Researcher: The target is a universal stress protein from Dialister.

Target sequence: MDIKKILVPIDGSDASERAFSYAVAFAKKTAAELILLYVVDADVLMYPVYRVSLAETDTASVKKKGEDILALYAQDAPEDVKVRRMVTIGVPGSSIIRTAEAEGVDLIVMGNSGKGSVSSFVMGSVSHYTVHHAKCPVLIVK

Starting nanobody: EVQLVESGGGVVQPGGSLRLSCVASRISSILHLMAWYRQTPGNQRDWLATIVGRRRTAYADSVKGRFTVSRDNAKNTVYLQMNSLRPEDTALYYCRDERTSYWGQGTLVTVSS

Predicted starting complex, target first:
């Protein structure tokens, strides 16, 4: 069992913060690389339909913002933990699964709840989807 | 849809302090990824500070050490504490929800004798 790549979905919530902390500790002990993933929810970009079409959305600017957000997490990681940042646009659950497969991730570490401050006793829809569809182990941090 | 309301602007002498507030109008809004910007006439809005989650912050060099961003989740509010104000800090100050790219209406800060 050789864990070389750990995927950590980040959404700014307290739950993802705890997941990040656990993933750092785990990566430090295993010498694994952390891949921090920020998913720009496509529904958020499309919700005000009258604003713009997808063709008129500045996806480079949206991705740059996501990368800057992830940099705030990366700078808190110890120097001996290798961290890479990834930003995608899409549906959070499926984006996590597709990224894990494309990157050959050995472990997904994520929070129990997602956006919207769902109760810590109820698994959020993103974490539930990820547990059911992932082809690698998923560690849910409460 | 999130609506943001900035407040706390006003007139202050050089060296003074002000605390700006940014309140989300919808009770269910979560201010996970927020930033402060400012704008002078004829110029683009300049980024000042970002807060992610409860405590992860970043600052523009021009304000680092003088400005502090913070949040109070119970009040659904993000703050910008501005100390050691200078005349060049005179501007219209905006908060922004970085996830949705929504802006507030702005609050005017004037630093003058």
């Amino acid at each position: 069992m050789d864990i070389k790549k750990i995927l950590v979905p980040i959404d700014g919530s307290d739950a993802s913060e705890r997941a990040f902390s656990y993933a750092v500790a785990f990566a430090k002990k295993t010498a694994a690389e952390l891949i921090l993933l920020y998913v720009v929810d496509a529904d958020v970009l499309m919700y005000p339909v009258y604003r713009v079409s997808l063709a008129e959305t500045d996806t480079a600017s949206v991705k740059k913002k996501g990368e800057d957000i992830l940099a705030l997490y990366a700078q808190d990681a110890p120097e001996d933990v290798k961290v890479r940042r990834m930003v995608t646009i899409g549906v959070p659950g499926s984006s996590i699964i597709r990224t894990a497969e494309a990157e050959g991730v050995d472990l997904i570490v994520m929070g129990n709840s997602g956006k919207g401050s769902v109760s810590s006793f109820v698994m959020g829809s993103v974490s539930h989807y990820t547990v059911h569809h992932a082809k690698c182990p998923v560690l849910i941090v409460k | 849809e999130v609506q943001l309301v900035e407040s706390g602007g006003g007139v202050v002498q050089p060296g003074g302090s002000l605390r700006l507030s940014c309140v989300a109008s919808r009770i269910s809004s979560i201010l996970h990824l927020m930033a402060w910007y400012r704008q002078t006439p004829g110029n683009q809005r300049d980024w000042l500070a970002t807060i992610v989650g409860r405590r992860r912050t970043a600052y523009a060099d021009s304000v680092k050490g003088r400005f502090t961003v913070s949040r109070d989740n119970a009040k659904n509010t993000v703050y910008l504490q501005m100390n050691s104000l200078r005349p060049e800090d005179t501007a219209l100050y905006y908060c922004r929800d970085e996830r949705t790219s929504y802006w507030g209406q702005g609050t005017l800060v004037t630093v003058s004798s």

Modeller: Every structure and every shift in binding here comes from prediction, not measurement.

Researcher: The first mutant carries R56→L and Y102→E. In the binder's CDR2, R56 forms salt bridges with target E17 and D76, lies against F20, L72, Y73 and D76, and hydrogen-bonds to the L72 backbone. Y102, in CDR3, has no steady contact. Is the pair deleterious to binding?

Modeller: Yes, it is predicted to be strongly deleterious, so the starting design remains the current lead. No reliable pose emerges to show new contacts. Leucine cannot form salt bridges, a plausible cause, though the two replacements cannot be separated.

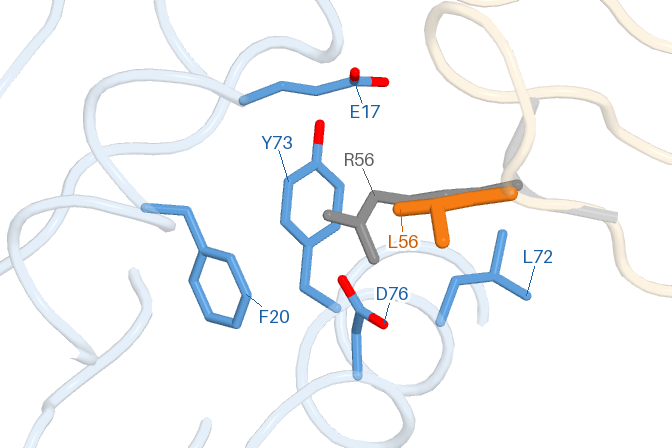
Binder R56→L near target E17, F20, L72, Y73 and D76, with the old side chain gray, the new one orange and target residues blue. Here and below, any dashes link polar atoms that lie close in one sampled model; some don't hold up in repeat predictions, and the text doesn't count them.

Researcher: Next come V52→Y and T100→D. V52 in CDR2 rests against target I69, L72 and Y73, while T100 in CDR3 grazes target V44. Estimate whether this improves, impairs or maintains binding.

Modeller: The prediction is a large impairment, with the binder's placement uncertain. Tyrosine may be too bulky for that helical patch, and aspartate may sit poorly beside a nonpolar valine.

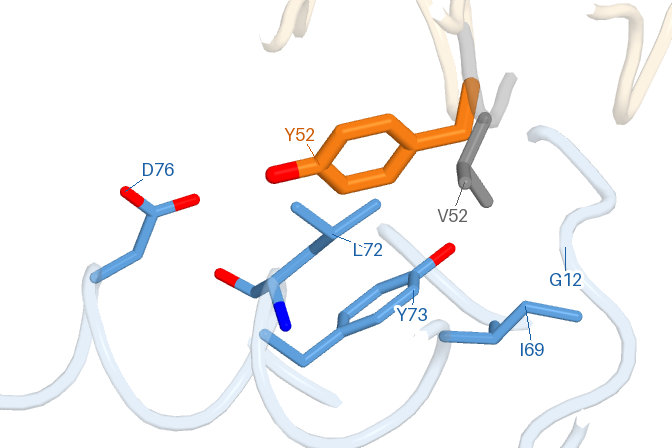
Binder V52→Y beside target I69, L72 and Y73.

Researcher: Take V52→L, at that same patch, with S101→L, at a CDR3 serine lacking stable contacts. True or false: relative to the current lead, this would favor binding.

Modeller: False; it is expected to disfavor binding, though less severely than the tyrosine mutant. The new contacts are unresolved, but the patch may prefer compact valine to larger side chains.

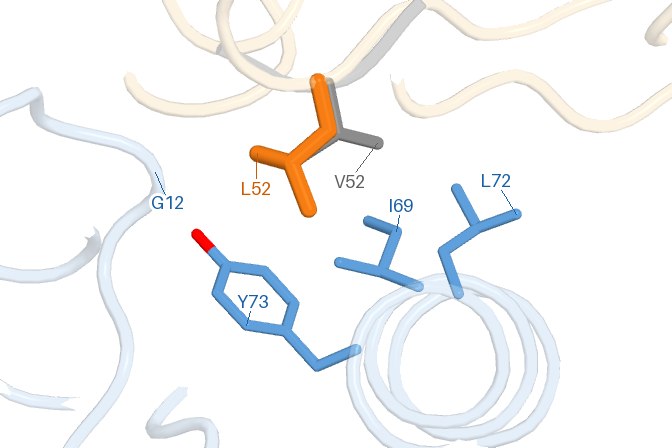
Binder V52→L with target G12, I69, L72 and Y73.

Researcher: R56→H replaces the binder arginine bridging target E17 and D76, and comes with Y102→E at the unengaged tyrosine. Is this deleterious?

Modeller: Yes, severely so in the prediction, and no dependable pose results. Histidine is shorter and mostly uncharged, so it probably cannot hold both acids. Y102→E again clouds the attribution.

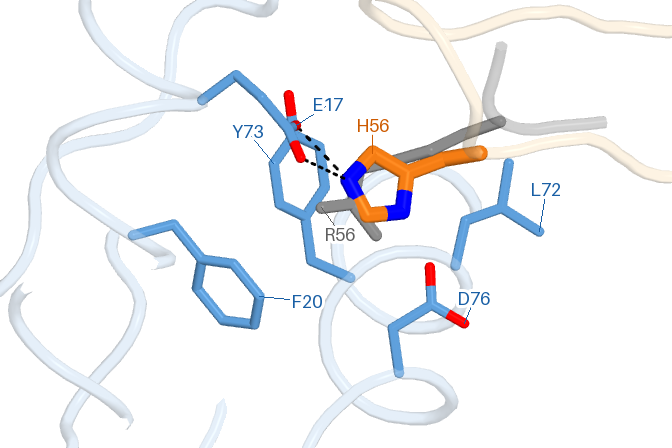
Binder R56→H among target E17, F20, L72, Y73 and D76.

Researcher: Now R55→H, R56→I and Y102→W. Both CDR2 arginines pair with target E17, R56 also with D76, and the tyrosine has no lasting partner. What effect do you estimate?

Modeller: Computed binding is greatly impaired, and the pose is unclear. Removing two positive charges from an acidic site is a reasonable explanation.

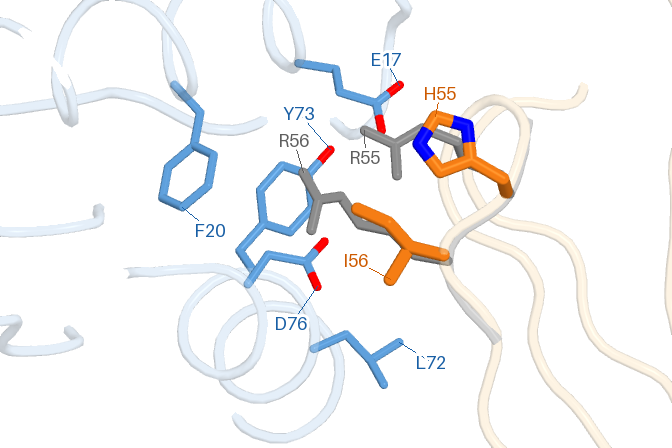
Binder R56→I and R55→H near target E17, F20 and D76.

Researcher: In CDR3, E98 forms a salt bridge with target K65, and R99 brushes target Y38 and V44. True or false: E98→P with R99→N would favor binding.

Modeller: False; predicted binding is much poorer, with no settled arrangement. Proline removes the charge and restricts the backbone, which could distort the loop, but asparagine may contribute too.

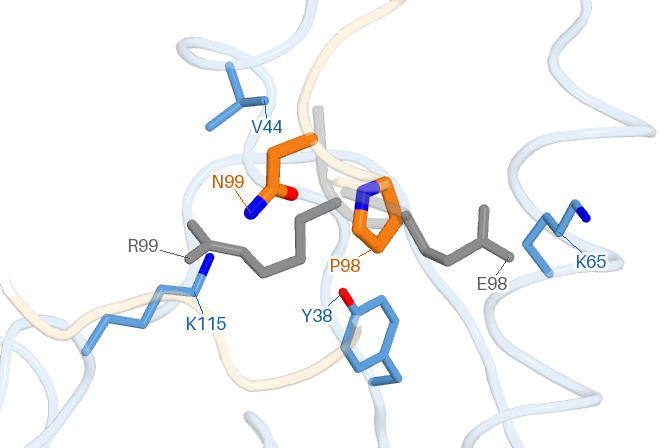
Binder R99→N and E98→P, overlaid on the earlier design's pose, with target Y38, V44 and K65.

Researcher: H32 in CDR1 sits against target G12 and S13, and binder R56 spans the two target acids. Is H32→F with R56→K deleterious?

Modeller: Yes, a large loss is predicted, without a trustworthy pose. Phenylalanine might crowd the target loop, while lysine keeps the charge but lacks arginine's flat, multiply hydrogen-bonding tip.

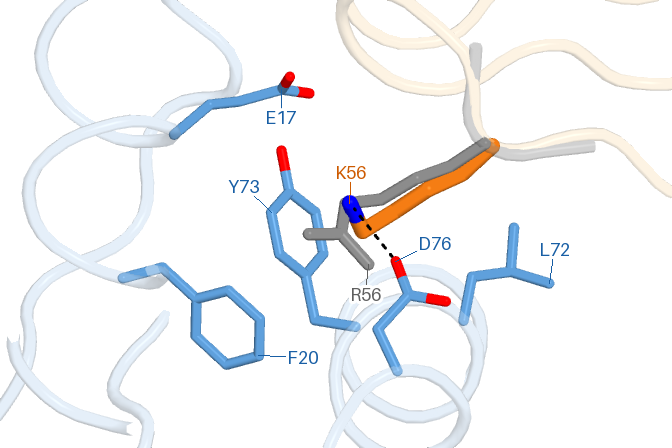
Binder R56→K beside target E17, F20, L72, Y73 and D76.

Researcher: L33 in CDR1 nestles against target Y38 and I69, and binder R55 pairs with target E17. Estimate the effect of L33→G with R55→M.

Modeller: It likely impairs binding sharply, by the prediction, and the contacts cannot be assigned. Glycine would leave a hydrophobic gap and methionine would forfeit a salt bridge; either could matter.

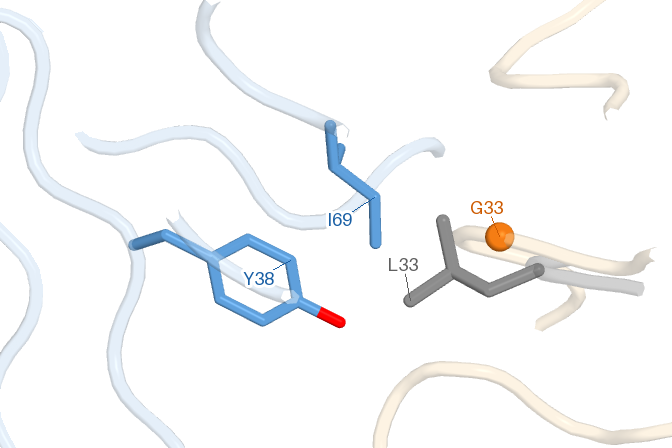
Binder L33→G next to target Y38 and I69.

Researcher: R56→E changes the binder residue that links target E17 and D76, and T100→I the one skimming target V44. True or false: these would favor binding.

Modeller: False; they are modelled as heavily disfavoring it. The geometry is uncertain, but a glutamate would presumably be repelled by both acids.

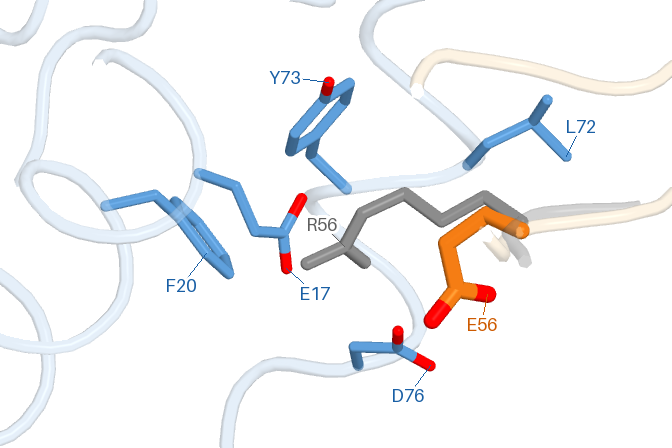
Binder R56→E, superimposed on the earlier design's pose, near target E17, L72 and D76.

Researcher: Consider L33→P and R56→S. The leucine contacts target Y38 and I69, and the arginine the acids and their hydrophobic neighbours. Is this mutant deleterious?

Modeller: Yes, predicted binding falls steeply, and no clear pose remains. Serine is probably too short to reach arginine's partners, and proline may bend CDR1.

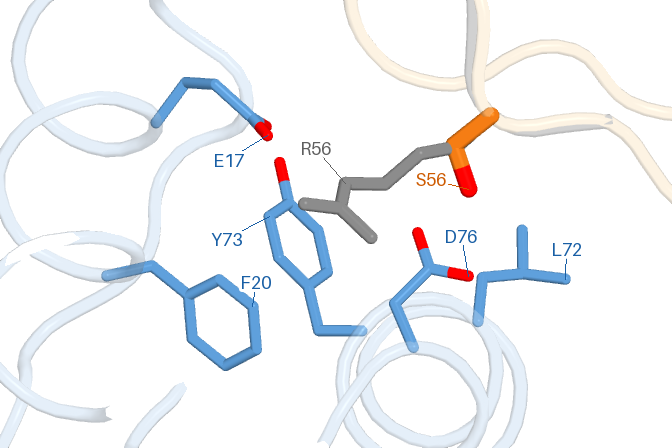
Binder R56→S, placed on the earlier design's pose, with target E17, L72 and D76.

Researcher: R55→K and R56→K replace both binder arginines paired with target E17, the second also with D76. Do you estimate improved, impaired or maintained binding?

Modeller: Impaired, in the prediction, though less than in the other mutants at binder position 56. The pose is again doubtful. Charge alone seems insufficient, suggesting that arginine's shape and hydrogen bonds matter at one or both positions.

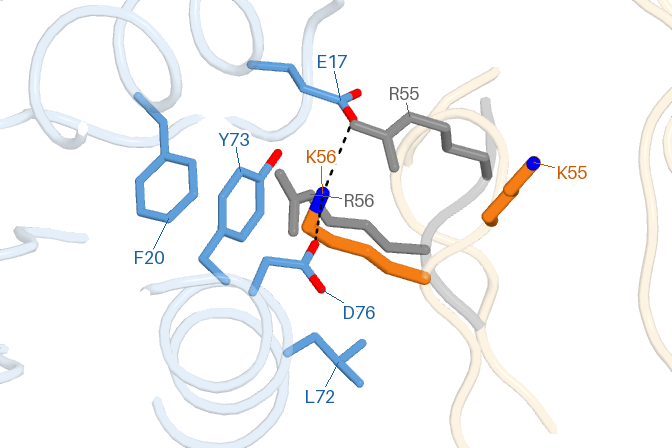
Binder R56→K and R55→K near target E17, F20 and D76.

Researcher: In CDR1, S28 has no steady partner and L33 lies against target Y38 and I69. True or false: S28→D with L33→I would favor binding.

Modeller: True, by a large predicted margin, and this mutant becomes the current lead. I33 meets the same two target residues, and D28 makes no stable contact, so the contacts do not explain the gain. Isoleucine might fit more snugly, but neither replacement can be credited alone.

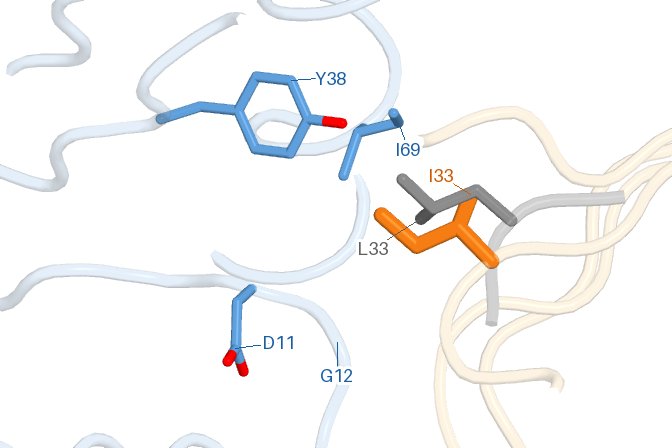
Binder L33→I with target D11, G12, Y38 and I69.

Researcher: On that lead come G53→N and S101→M. G53 in CDR2 shares a backbone hydrogen bond with target G12, and binder S101 now just reaches target V44. Are they deleterious?

Modeller: No, they are predicted to be advantageous, and both carry forward. N53 hydrogen-bonds to target D14 and the backbones of G12 and S13, and presses against G12 and E17. M101 lies across target V44, L45 and V62, while binder R56 gains packing against target E17. The benefit may come from matching an amide to a polar loop, a flexible nonpolar chain to a hydrophobic patch, or both.

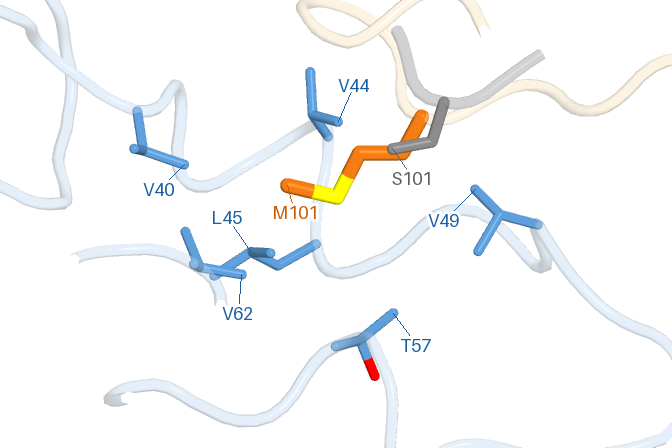
Binder S101→M among target V44, L45 and V62.

Researcher: Now L31→V, A58→R and R99→K. L31 in CDR1 has no regular contact, A58 in CDR2 rests on target L72, and binder R99 lightly touches target D11, Y38 and V44. Estimate the effect.

Modeller: Predicted binding is roughly maintained, so the current lead is unchanged. R58 keeps the L72 contact and adds packing and a salt bridge with target D68. V31 stays unengaged, K99 only skims the same residues, and binder M101 loses target L45. Gains and losses may cancel.

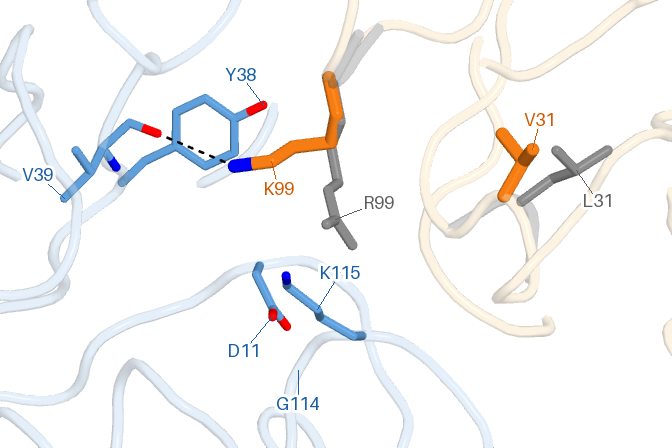
Binder R99→K and L31→V with target D11, Y38 and V39.

Researcher: Take A58→R and R99→K with T100→S. The alanine contacts target L72, the arginine grazes D11, Y38 and V44, and the threonine grazes V44. True or false: relative to the current lead, this would favor binding.

Modeller: True; computed binding improves, and all three are kept. R58 again lies against target D68 and L72 and bridges to D68, despite the nearby positive charge of target K64. K99 now rests against target Y38 and hydrogen-bonds to the V39 backbone, while S100 brushes target V44 and R51. The previous mutant shares R58 and K99, so the difference lies in adding S100, retaining L31, or both, perhaps by letting the lysine settle.

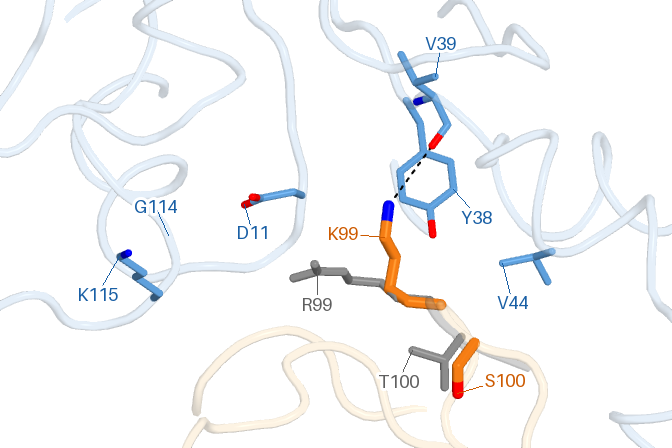
Binder R99→K and T100→S beside target Y38, V39 and V44.

Researcher: Which design is best overall?

Modeller: That one, carrying S28→D, L33→I, G53→N, A58→R, R99→K, T100→S and S101→M. It has a confidently modelled interface and is predicted to bind far better than the start.

Its sequence is: EVQLVESGGGVVQPGGSLRLSCVASRIDSILHIMAWYRQTPGNQRDWLATIVNRRRTRYADSVKGRFTVSRDNAKNTVYLQMNSLRPEDTALYYCRDEKSMYWGQGTLVTVSS

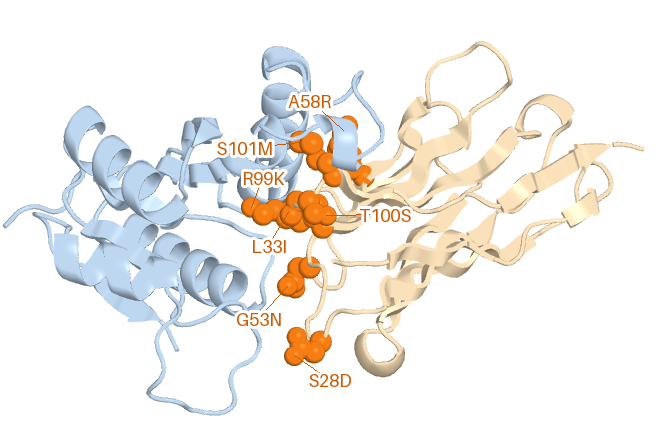
The whole final complex, with the target pale blue, the binder pale orange and side chains that differ from the start as orange spheres.

Researcher: What does this target want from a binder?

Modeller: The predictions favor CDR2 arginines facing the target's acids: R54 at D14, R56 at E17 and D76, and R58 at D68. They favor polar side chains, binder H32 and N53, at the target loop around G12. Nonpolar patches suit nonpolar partners of fitting size: binder V52 on target I69, L72 and Y73, binder I33 on Y38 and I69, and binder M101 on V44, L45 and V62.

Around these, binder K99 holds the target V39 backbone, framework Y37 hydrogen-bonds to target K65, binder Y102 engages target R51, and binder R96 pairs with target E56. The starting salt bridges of binder R55 and E98 are absent from the final interface.

Because replacements always come in groups, the cautions are inferences. The predictions argue against replacing binder R56, even with lysine, enlarging V52, putting glycine or proline at position 33, or putting proline at 98. They favor keeping that core and adding hydrogen bonds and packing around it.